Mutations in an antibody Fv against a helix-turn-helix transcriptional regulator from Rhodobacterales

Target sequence: MDIPSARQIIAARALLGINQEKMAEGSGVAIATIRRFEASGSQAKAEVSYRVSTMLKLISFLESRGIQFLFEEDAVGVKLNK

Starting Fv, with heavy (H:) and light (L:) chains each numbered sequentially: VH: QVQLVQSGAEVKKPGASVKVSCKASGYTSRILMISWVRQAPGQGLEWMGVIIGGDLTEYAQKLQGRVTMTTDTSTSTAYMELRSLRSDDTAVYYCARIIFSGMGVWGQGTTVTVSS VL: DIQMTQSPSSLSASVGDRVTITCRASEDISNSLSWYQQKPGKAPKLLIYASNSLQTGVPSRFSGSGSGTDFTLTISSLQPEDFATYYCQQIKDPITFGQGTKLEIK

In silico complex, binder last:
Amino acid sequence: MDIPSARQIIAARALLGINQEKMAEGSGVAIATIRRFEASGSQAKAEVSYRVSTMLKLISFLESRGIQFLFEEDAVGVKLNK
Amino acid sequence: QVQLVQSGAEVKKPGASVKVSCKASGYTSRILMISWVRQAPGQGLEWMGVIIGGDLTEYAQKLQGRVTMTTDTSTSTAYMELRSLRSDDTAVYYCARIIFSGMGVWGQGTTVTVSS
Amino acid sequence: DIQMTQSPSSLSASVGDRVTITCRASEDISNSLSWYQQKPGKAPKLLIYASNSLQTGVPSRFSGSGSGTDFTLTISSLQPEDFATYYCQQIKDPITFGQGTKLEIK
């Protein structure tokens, strides 16, 4: 599945040096939604219902800032292209 | 730069299905984000749905149950299948790359004609 | 679904005129609105996103304004190549287009 996990989103935000509030501001996603999504990541045996609009906005914002999500056979990750 | 090339025109009978392909080139992200929009002759744009990353989909409520969107990431190709076709499904079908700000890159369109 | 209503449905104007097209959302969409231009036989072209941001390569005579429920596309000095149909689109939840405004040159 080529959808970023909550942990990949957290890592991406850390690479950019921004907090959840700045990500909400830049992406247009409500802060409560970001907090809920990121909180689900380390306990992700529950299926979090992802709204398409949320994932679209987060991925678009992070990629516009140089983030690249990695989905390899033996690894997942995030890098920042400068 | 991103380019989207769609499959060719289709002529179908009522009750059949149609599957339109949309091949992306120049797409640098591993996450394909494609929206589908149709336009009946002389009519406005109608959003059909969106697929993100191969399995996250949302469909227009009017089409729920009749439409399926998929991707093949190995070929960077998105697909839209519309089932149980009716004459009012006659339209040009577009795929578009979608980001948070909208649909900046569009395919050339695929004409689907449904007639008895 | 969020309904998008454009006004007017069509209009005629002369080269050099200032043209204004409006779009009203059935609920608050903040700035999640885009404008598209479509010429006959062609795919739509994105003009404005986030209510007032000009897409790269779009002439500066195009501008957008508004927030919440009421939005405006303005062409400051109409050119012959601006003959087209214009659509607004919300991207807040999920995605809907206005019905279109056909701009004809007198």

All structures and changes in binding described here come from computation rather than measurement.

The first candidate, bearing proline in place of H:Ile31 in CDR-H1, is predicted to underperform the starting design, which remains the incumbent. Isoleucine lies against a hydrophobic patch formed by the target's Pro4, Ile59, Phe69 and Phe71. Proline keeps Pro4 and Ile59 but loses both phenylalanines, while H:Phe100 shifts from the target's Lys57 toward Ser64. The compact ring probably cannot reach across the whole patch.

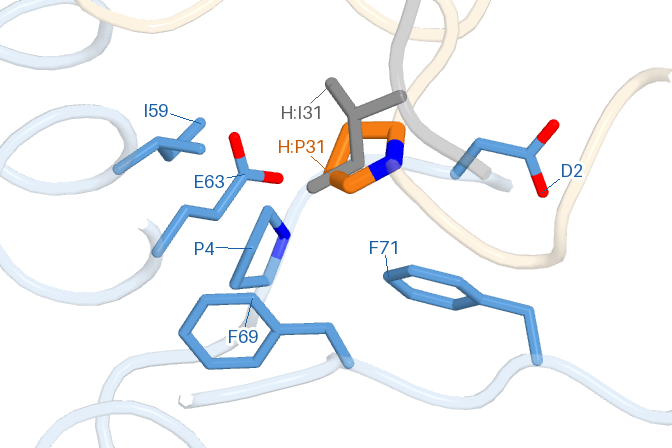
Proline (orange) in place of H:Ile31 (gray), with target residues in blue, including Pro4, Ile59, Phe69 and Phe71. Only one of the repeated predictions is pictured each time, with dashes for its possible hydrogen bonds; a bond that most other predictions lack is treated as absent in the text.

Phenylalanine in place of H:Gly53, in CDR-H2, brings a large predicted loss in complex formation. The glycine only grazes Asp2 and Ile3 near the target's N-terminus. The mutant cannot be placed on the target with confidence, so there are no new contacts to interpret. The loop may lack room for a ring, or may need a backbone shape that glycine adopts most easily.

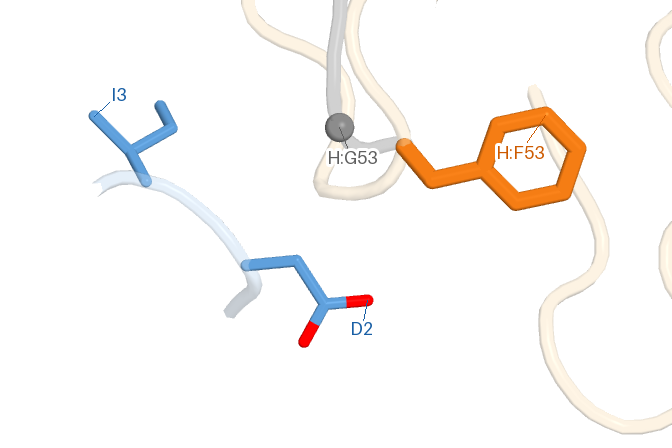
Phenylalanine in place of H:Gly53, beside the target's Asp2 and Ile3.

With leucine in place of H:Phe100, in CDR-H3, predicted binding is enhanced, and this candidate becomes the incumbent. Both residues rest against Lys57 on a target helix and hydrogen-bond through their backbone to Ser60, although leucine gives up the packing against Ser60. CDR-H1 also resettles. H:Ser29 trades its hydrogen bond to the target's Glu63 for packing on Gln68, H:Arg30 leaves Phe71 to lie against Glu63, and the backbone of H:Ile31 gains a hydrogen bond to Glu63. The smaller side chain may let the Fv seat more comfortably along the helix.

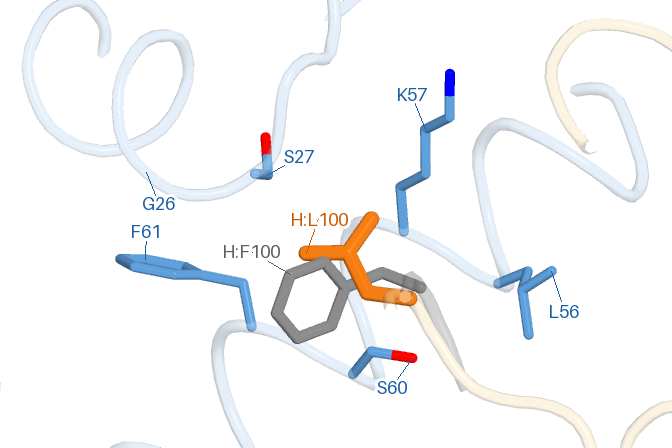
Leucine in place of H:Phe100, near the target's Ser27, Lys57 and Ser60.

Threonine in place of H:Arg30 yields a binder expected to grip the target less firmly than the incumbent does, and it is set aside. Arginine lies against the target's Glu63, whereas threonine hydrogen-bonds to the backbone of Phe69 in a strand. H:Ser29 leaves Gln68 and recovers its bond to Glu63, but the backbone of H:Ile31 loses its own. The new bonds apparently do not make up for that loss and the removal of a long, positive side chain beside a glutamate.

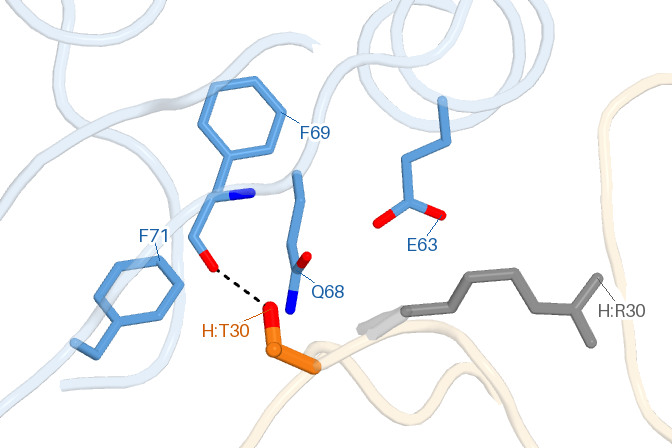
Threonine in place of H:Arg30, with the target's Glu63, Gln68, Phe69 and Phe71.

The binder bearing threonine in place of H:Asp55, in CDR-H2, is predicted to outperform the incumbent and takes over from it. Either residue merely brushes the target's Met1 and Ile3, so the contacts do not explain the gain. Removing a negative charge near the target's Asp2 is one possible cause.

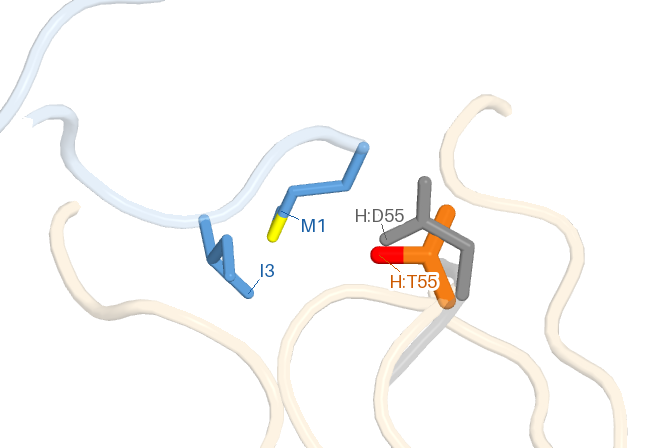
Threonine in place of H:Asp55, near the target's Met1 and Ile3.

For alanine in place of H:Ile31, the computed consequence is a large loss, and the incumbent stands. Isoleucine covers the target's Pro4, Ile59, Phe69 and Phe71 while its backbone bonds to Glu63. With alanine, no reliable model of the complex emerges. A methyl group presumably leaves too much of the patch uncovered.

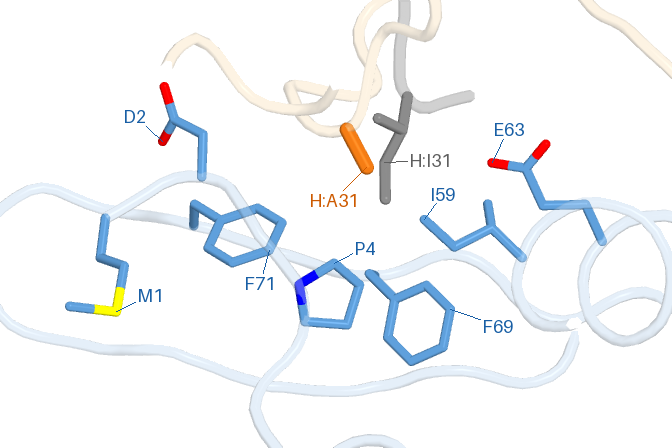
Alanine in place of H:Ile31, facing the target's Pro4, Ile59, Glu63, Phe69 and Phe71.

With threonine in place of H:Arg30, now on the incumbent that carries H:Thr55, predicted binding is reduced. Threonine again leaves the target's Glu63 for the backbone of Phe69, and this time it also packs on Gln68. As before, H:Ser29 moves from Gln68 to Glu63 and H:Ile31 loses its backbone bond. The repetition suggests that arginine supports the better arrangement around Glu63, and it stays.

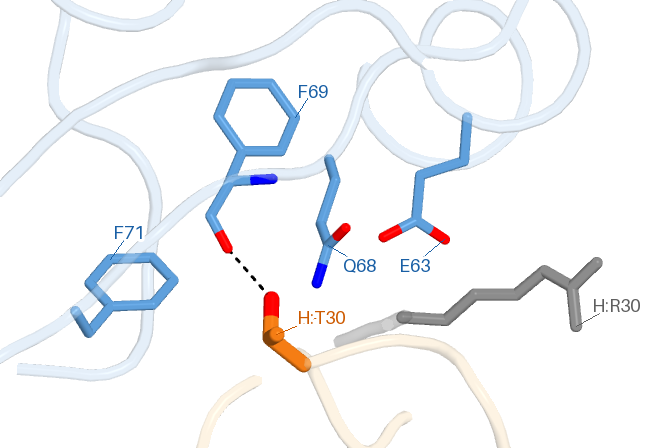
Threonine in place of H:Arg30 in the H:Thr55 background, near the target's Glu63, Gln68 and Phe69.

Tryptophan in place of H:Met33, in CDR-H1, gives a binder predicted to hold the target far less firmly, and it is dropped. Methionine fits against Leu56 and Ile59 on the target's helix, while the tryptophan version has no trustworthy bound position. A flexible side chain can mould itself to that surface, and a broad, rigid indole is probably too bulky for it.

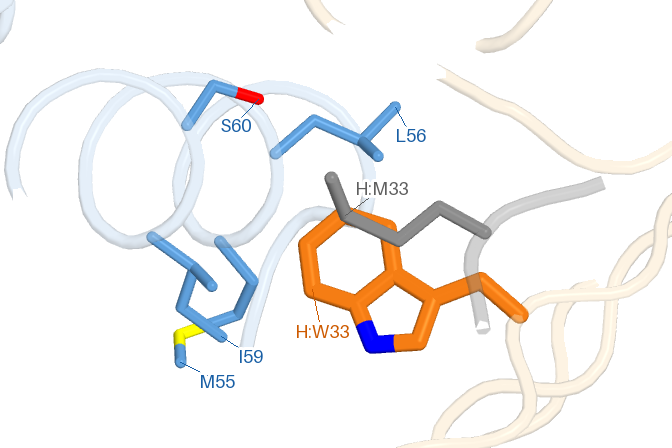
Tryptophan in place of H:Met33, beside the target's Met55, Leu56, Ile59 and Ser60.

The candidate with histidine in place of L:Lys92, in CDR-L3, is predicted to perform much like the incumbent and is not carried forward. Lysine makes only glancing contact with the target's Ser53 and Lys57. Histidine hydrogen-bonds to Lys57 and, through its backbone, to Ser53, and L:Ser32 also bonds to Lys57. Meanwhile H:Leu100 slides from Lys57 to Ser64, and the backbone bond to Ser60 passes from it to H:Ser101. What the light chain gains may be offset by this displacement of CDR-H3.

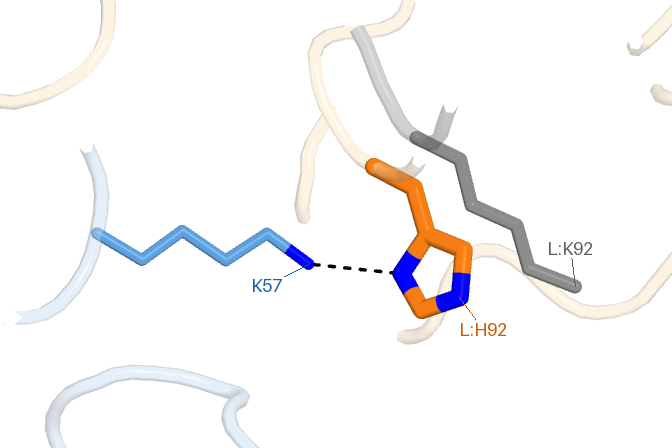
Histidine in place of L:Lys92, next to the target's Lys57.

Glycine in place of H:Leu100 registers as a loss in modelled binding, so leucine is kept. The backbone bond to the target's Ser60 survives, but the packing on Lys57 goes, and a new contact between L:Ile91 and the target's Leu56 does not appear to compensate. Together with the phenylalanine result, this suggests that a medium-sized side chain suits the position best.

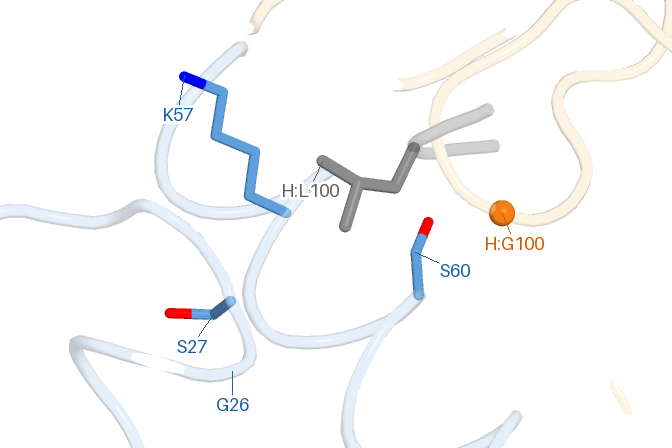
Glycine in place of H:Leu100, with the target's Gly26, Ser27, Lys57 and Ser60.

With methionine in place of H:Leu56, in CDR-H2, binding is presumably weakened, and the incumbent is unchanged. Leucine nestles among the target's Ile3, Tyr50, Val52 and Met55, and methionine keeps all but Tyr50. Elsewhere H:Leu100 comes off the target's Lys57, L:Ser32 bonds to that lysine, and L:Ile91 meets the target's Leu56. Branched leucine may fill this hydrophobic site better than a linear, more mobile side chain.

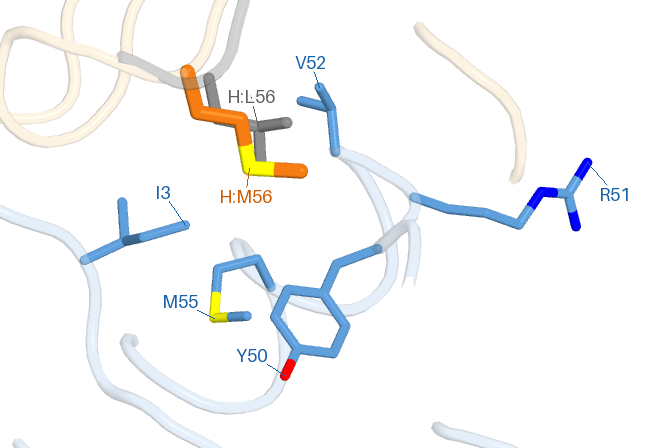
Methionine in place of H:Leu56, among the target's Ile3, Tyr50, Val52 and Met55.

Methionine in place of H:Ile31 produces a binder whose predicted grip is far weaker, and it is discarded. The packing on the target's Pro4, Ile59, Phe69 and Phe71 disappears along with the backbone bond to Glu63, and methionine finds no lasting contact. H:Arg30 also leaves Glu63, while H:Leu100 moves from Lys57 to Ser64 and cedes its Ser60 bond to H:Ser101. Since proline, alanine and methionine all fall short, the patch seems to need isoleucine's shape as well as its hydrophobicity.

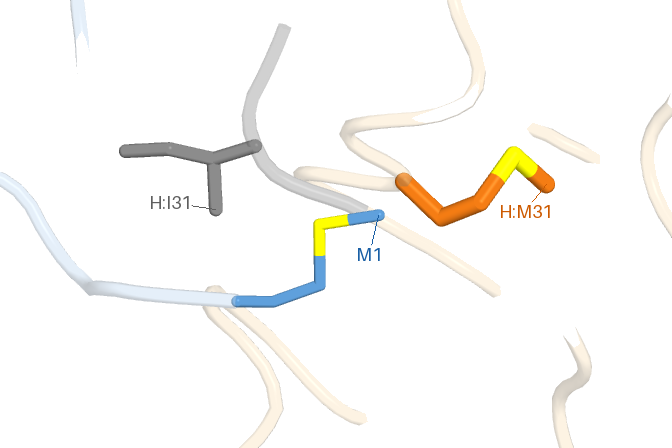
Methionine in place of H:Ile31, with the earlier binder laid onto the new pose and the target's Met1 drawn.

The binder bearing serine in place of H:Gly54, in CDR-H2, is predicted to surpass the incumbent and replaces it. Glycine has no persistent contact, whereas serine hydrogen-bonds to the target's Asp2 through both its backbone and its side chain. A small hydroxyl-bearing residue is a natural partner for a carboxylate. These bonds probably account for the gain, which comes despite the loss of the salt bridge between L:Asp93 and the target's Arg51.

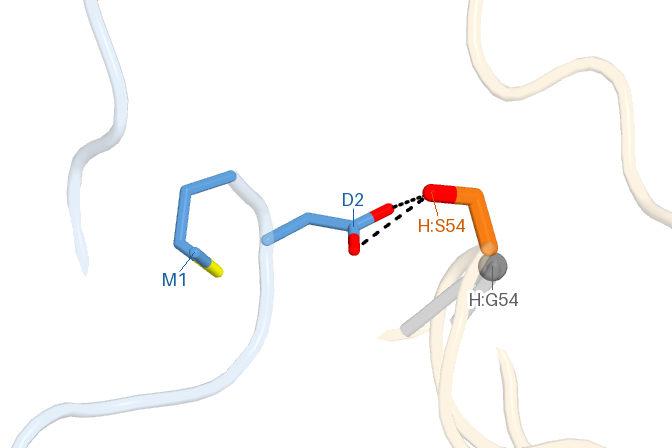
Serine in place of H:Gly54, beside the target's Met1 and Asp2.

The predicted effect of glycine in place of H:Ser101, in CDR-H3, is a loss, so serine stays. Neither residue holds a steady contact with the target. However, neighbouring H:Leu100 loses its packing on the target's Ser27 and Lys57, and L:Ser32 bonds to Lys57 instead. The effect is likely indirect, with a more flexible loop positioning the leucine less well.

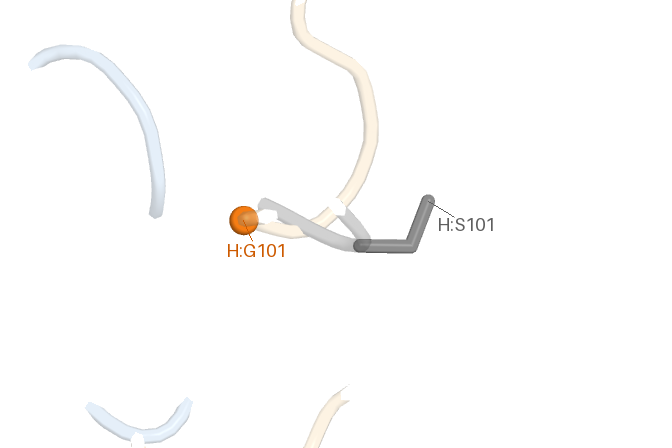
Glycine in place of H:Ser101, with the earlier binder laid onto the new pose and no target residue near enough to draw.

With arginine in place of H:Thr55, predicted binding is about maintained, and the incumbent keeps its place. Threonine skims the target's Asp2 and Ile3, and arginine skims Met1 and Ile3 without forming a salt bridge. Because neutral and positive residues fare alike, the earlier gain here plausibly comes from losing aspartate rather than from any special fit of threonine.

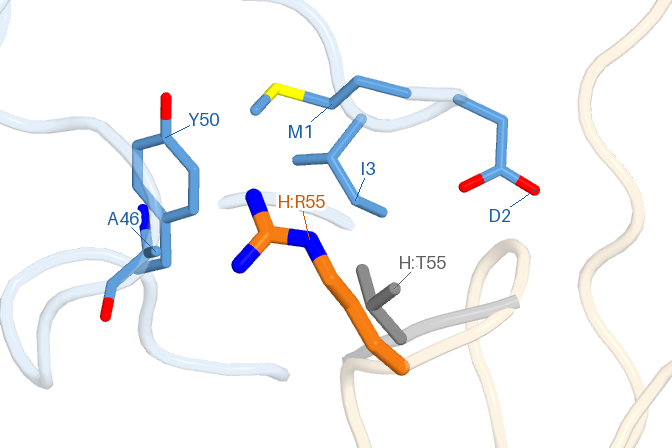
Arginine in place of H:Thr55, with the target's Met1, Asp2, Ile3, Ala46 and Tyr50.

Valine in place of H:Gly53 yields a binder expected to grip much less firmly, and glycine is retained. Where glycine hardly meets the target, valine packs on Met1 and Asp2. H:Val50 also gains the target's Val52, and the salt bridge from L:Asp93 to Arg51 returns. But H:Ser54 loses its backbone bond to Asp2, and H:Leu100 leaves Ser27 and Lys57 for Ser64. As with phenylalanine, added bulk here probably distorts the loop or pushes the Fv out of position.

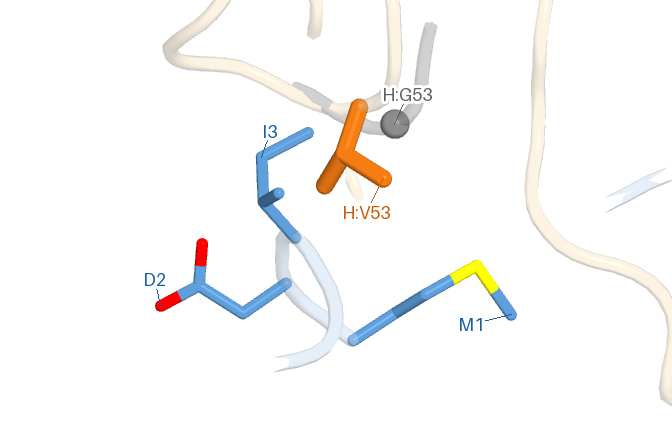
Valine in place of H:Gly53, against the target's Met1, Asp2 and Ile3.

The candidate bearing glycine in place of L:Ser32, in CDR-L1, is predicted to perform about as well as the incumbent and is not adopted. Neither residue engages the target consistently. The bond from this serine to the target's Lys57 in some other candidates is absent from the incumbent, so there is presumably little to lose.

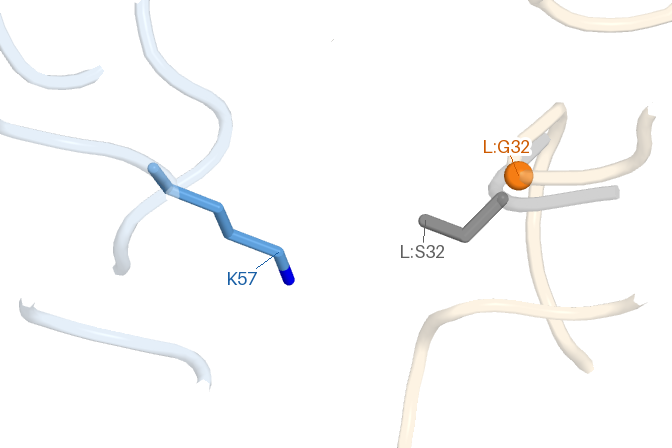
Glycine in place of L:Ser32, near the target's Lys57.

The best design overall carries leucine in place of H:Phe100, threonine in place of H:Asp55 and serine in place of H:Gly54. It is predicted to bind far better than the starting Fv, and its interface is modelled with confidence.

Final sequence: VH: QVQLVQSGAEVKKPGASVKVSCKASGYTSRILMISWVRQAPGQGLEWMGVIIGSTLTEYAQKLQGRVTMTTDTSTSTAYMELRSLRSDDTAVYYCARIILSGMGVWGQGTTVTVSS VL: DIQMTQSPSSLSASVGDRVTITCRASEDISNSLSWYQQKPGKAPKLLIYASNSLQTGVPSRFSGSGSGTDFTLTISSLQPEDFATYYCQQIKDPITFGQGTKLEIK

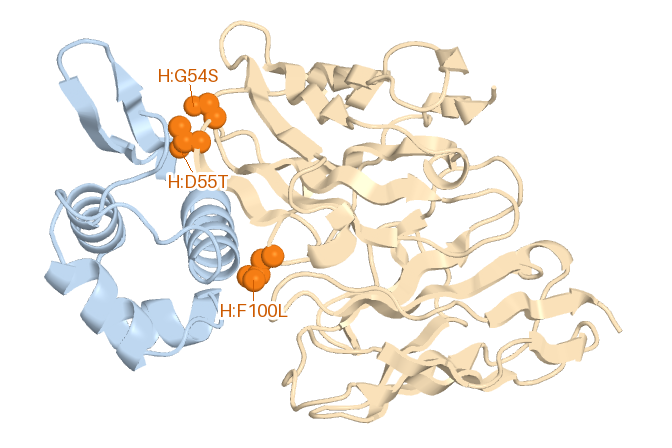
The whole final complex, with the target in pale blue, the binder in pale orange and the side chains that differ from the start as orange spheres.

The predictions favor a mainly hydrophobic interface carried by the heavy chain. Isoleucine at H:31 covers the target's Pro4, Ile59, Phe69 and Phe71, with H:Arg30 beside it against Glu63. Flexible methionine at H:33 lies along the target's Leu56, Ile59 and Ser60, and leucine at H:56 meets Ile3, Val48, Val52 and Met55. H:Ile52, H:Glu58 and H:Ile98 add packing on the same helix, although no candidate tests them. At H:100 the preference is for a medium aliphatic side chain that reaches the target's Ser27 and Lys57 while its backbone bonds to Ser60, apparently supported by serine at H:101. Near the target's Asp2, the favored arrangement is glycine at H:53, a small hydrogen-bond donor at H:54 and a non-acidic residue at H:55.

The predictions argue against bulk at H:33 or H:53, reshaping H:Ile31 or H:Leu56, shortening H:Arg30, and glycine at H:100 or H:101. The light-chain mutations tried make little predicted difference, and added contacts offer no clear benefit when they come with displacement of CDR-H1 or CDR-H3.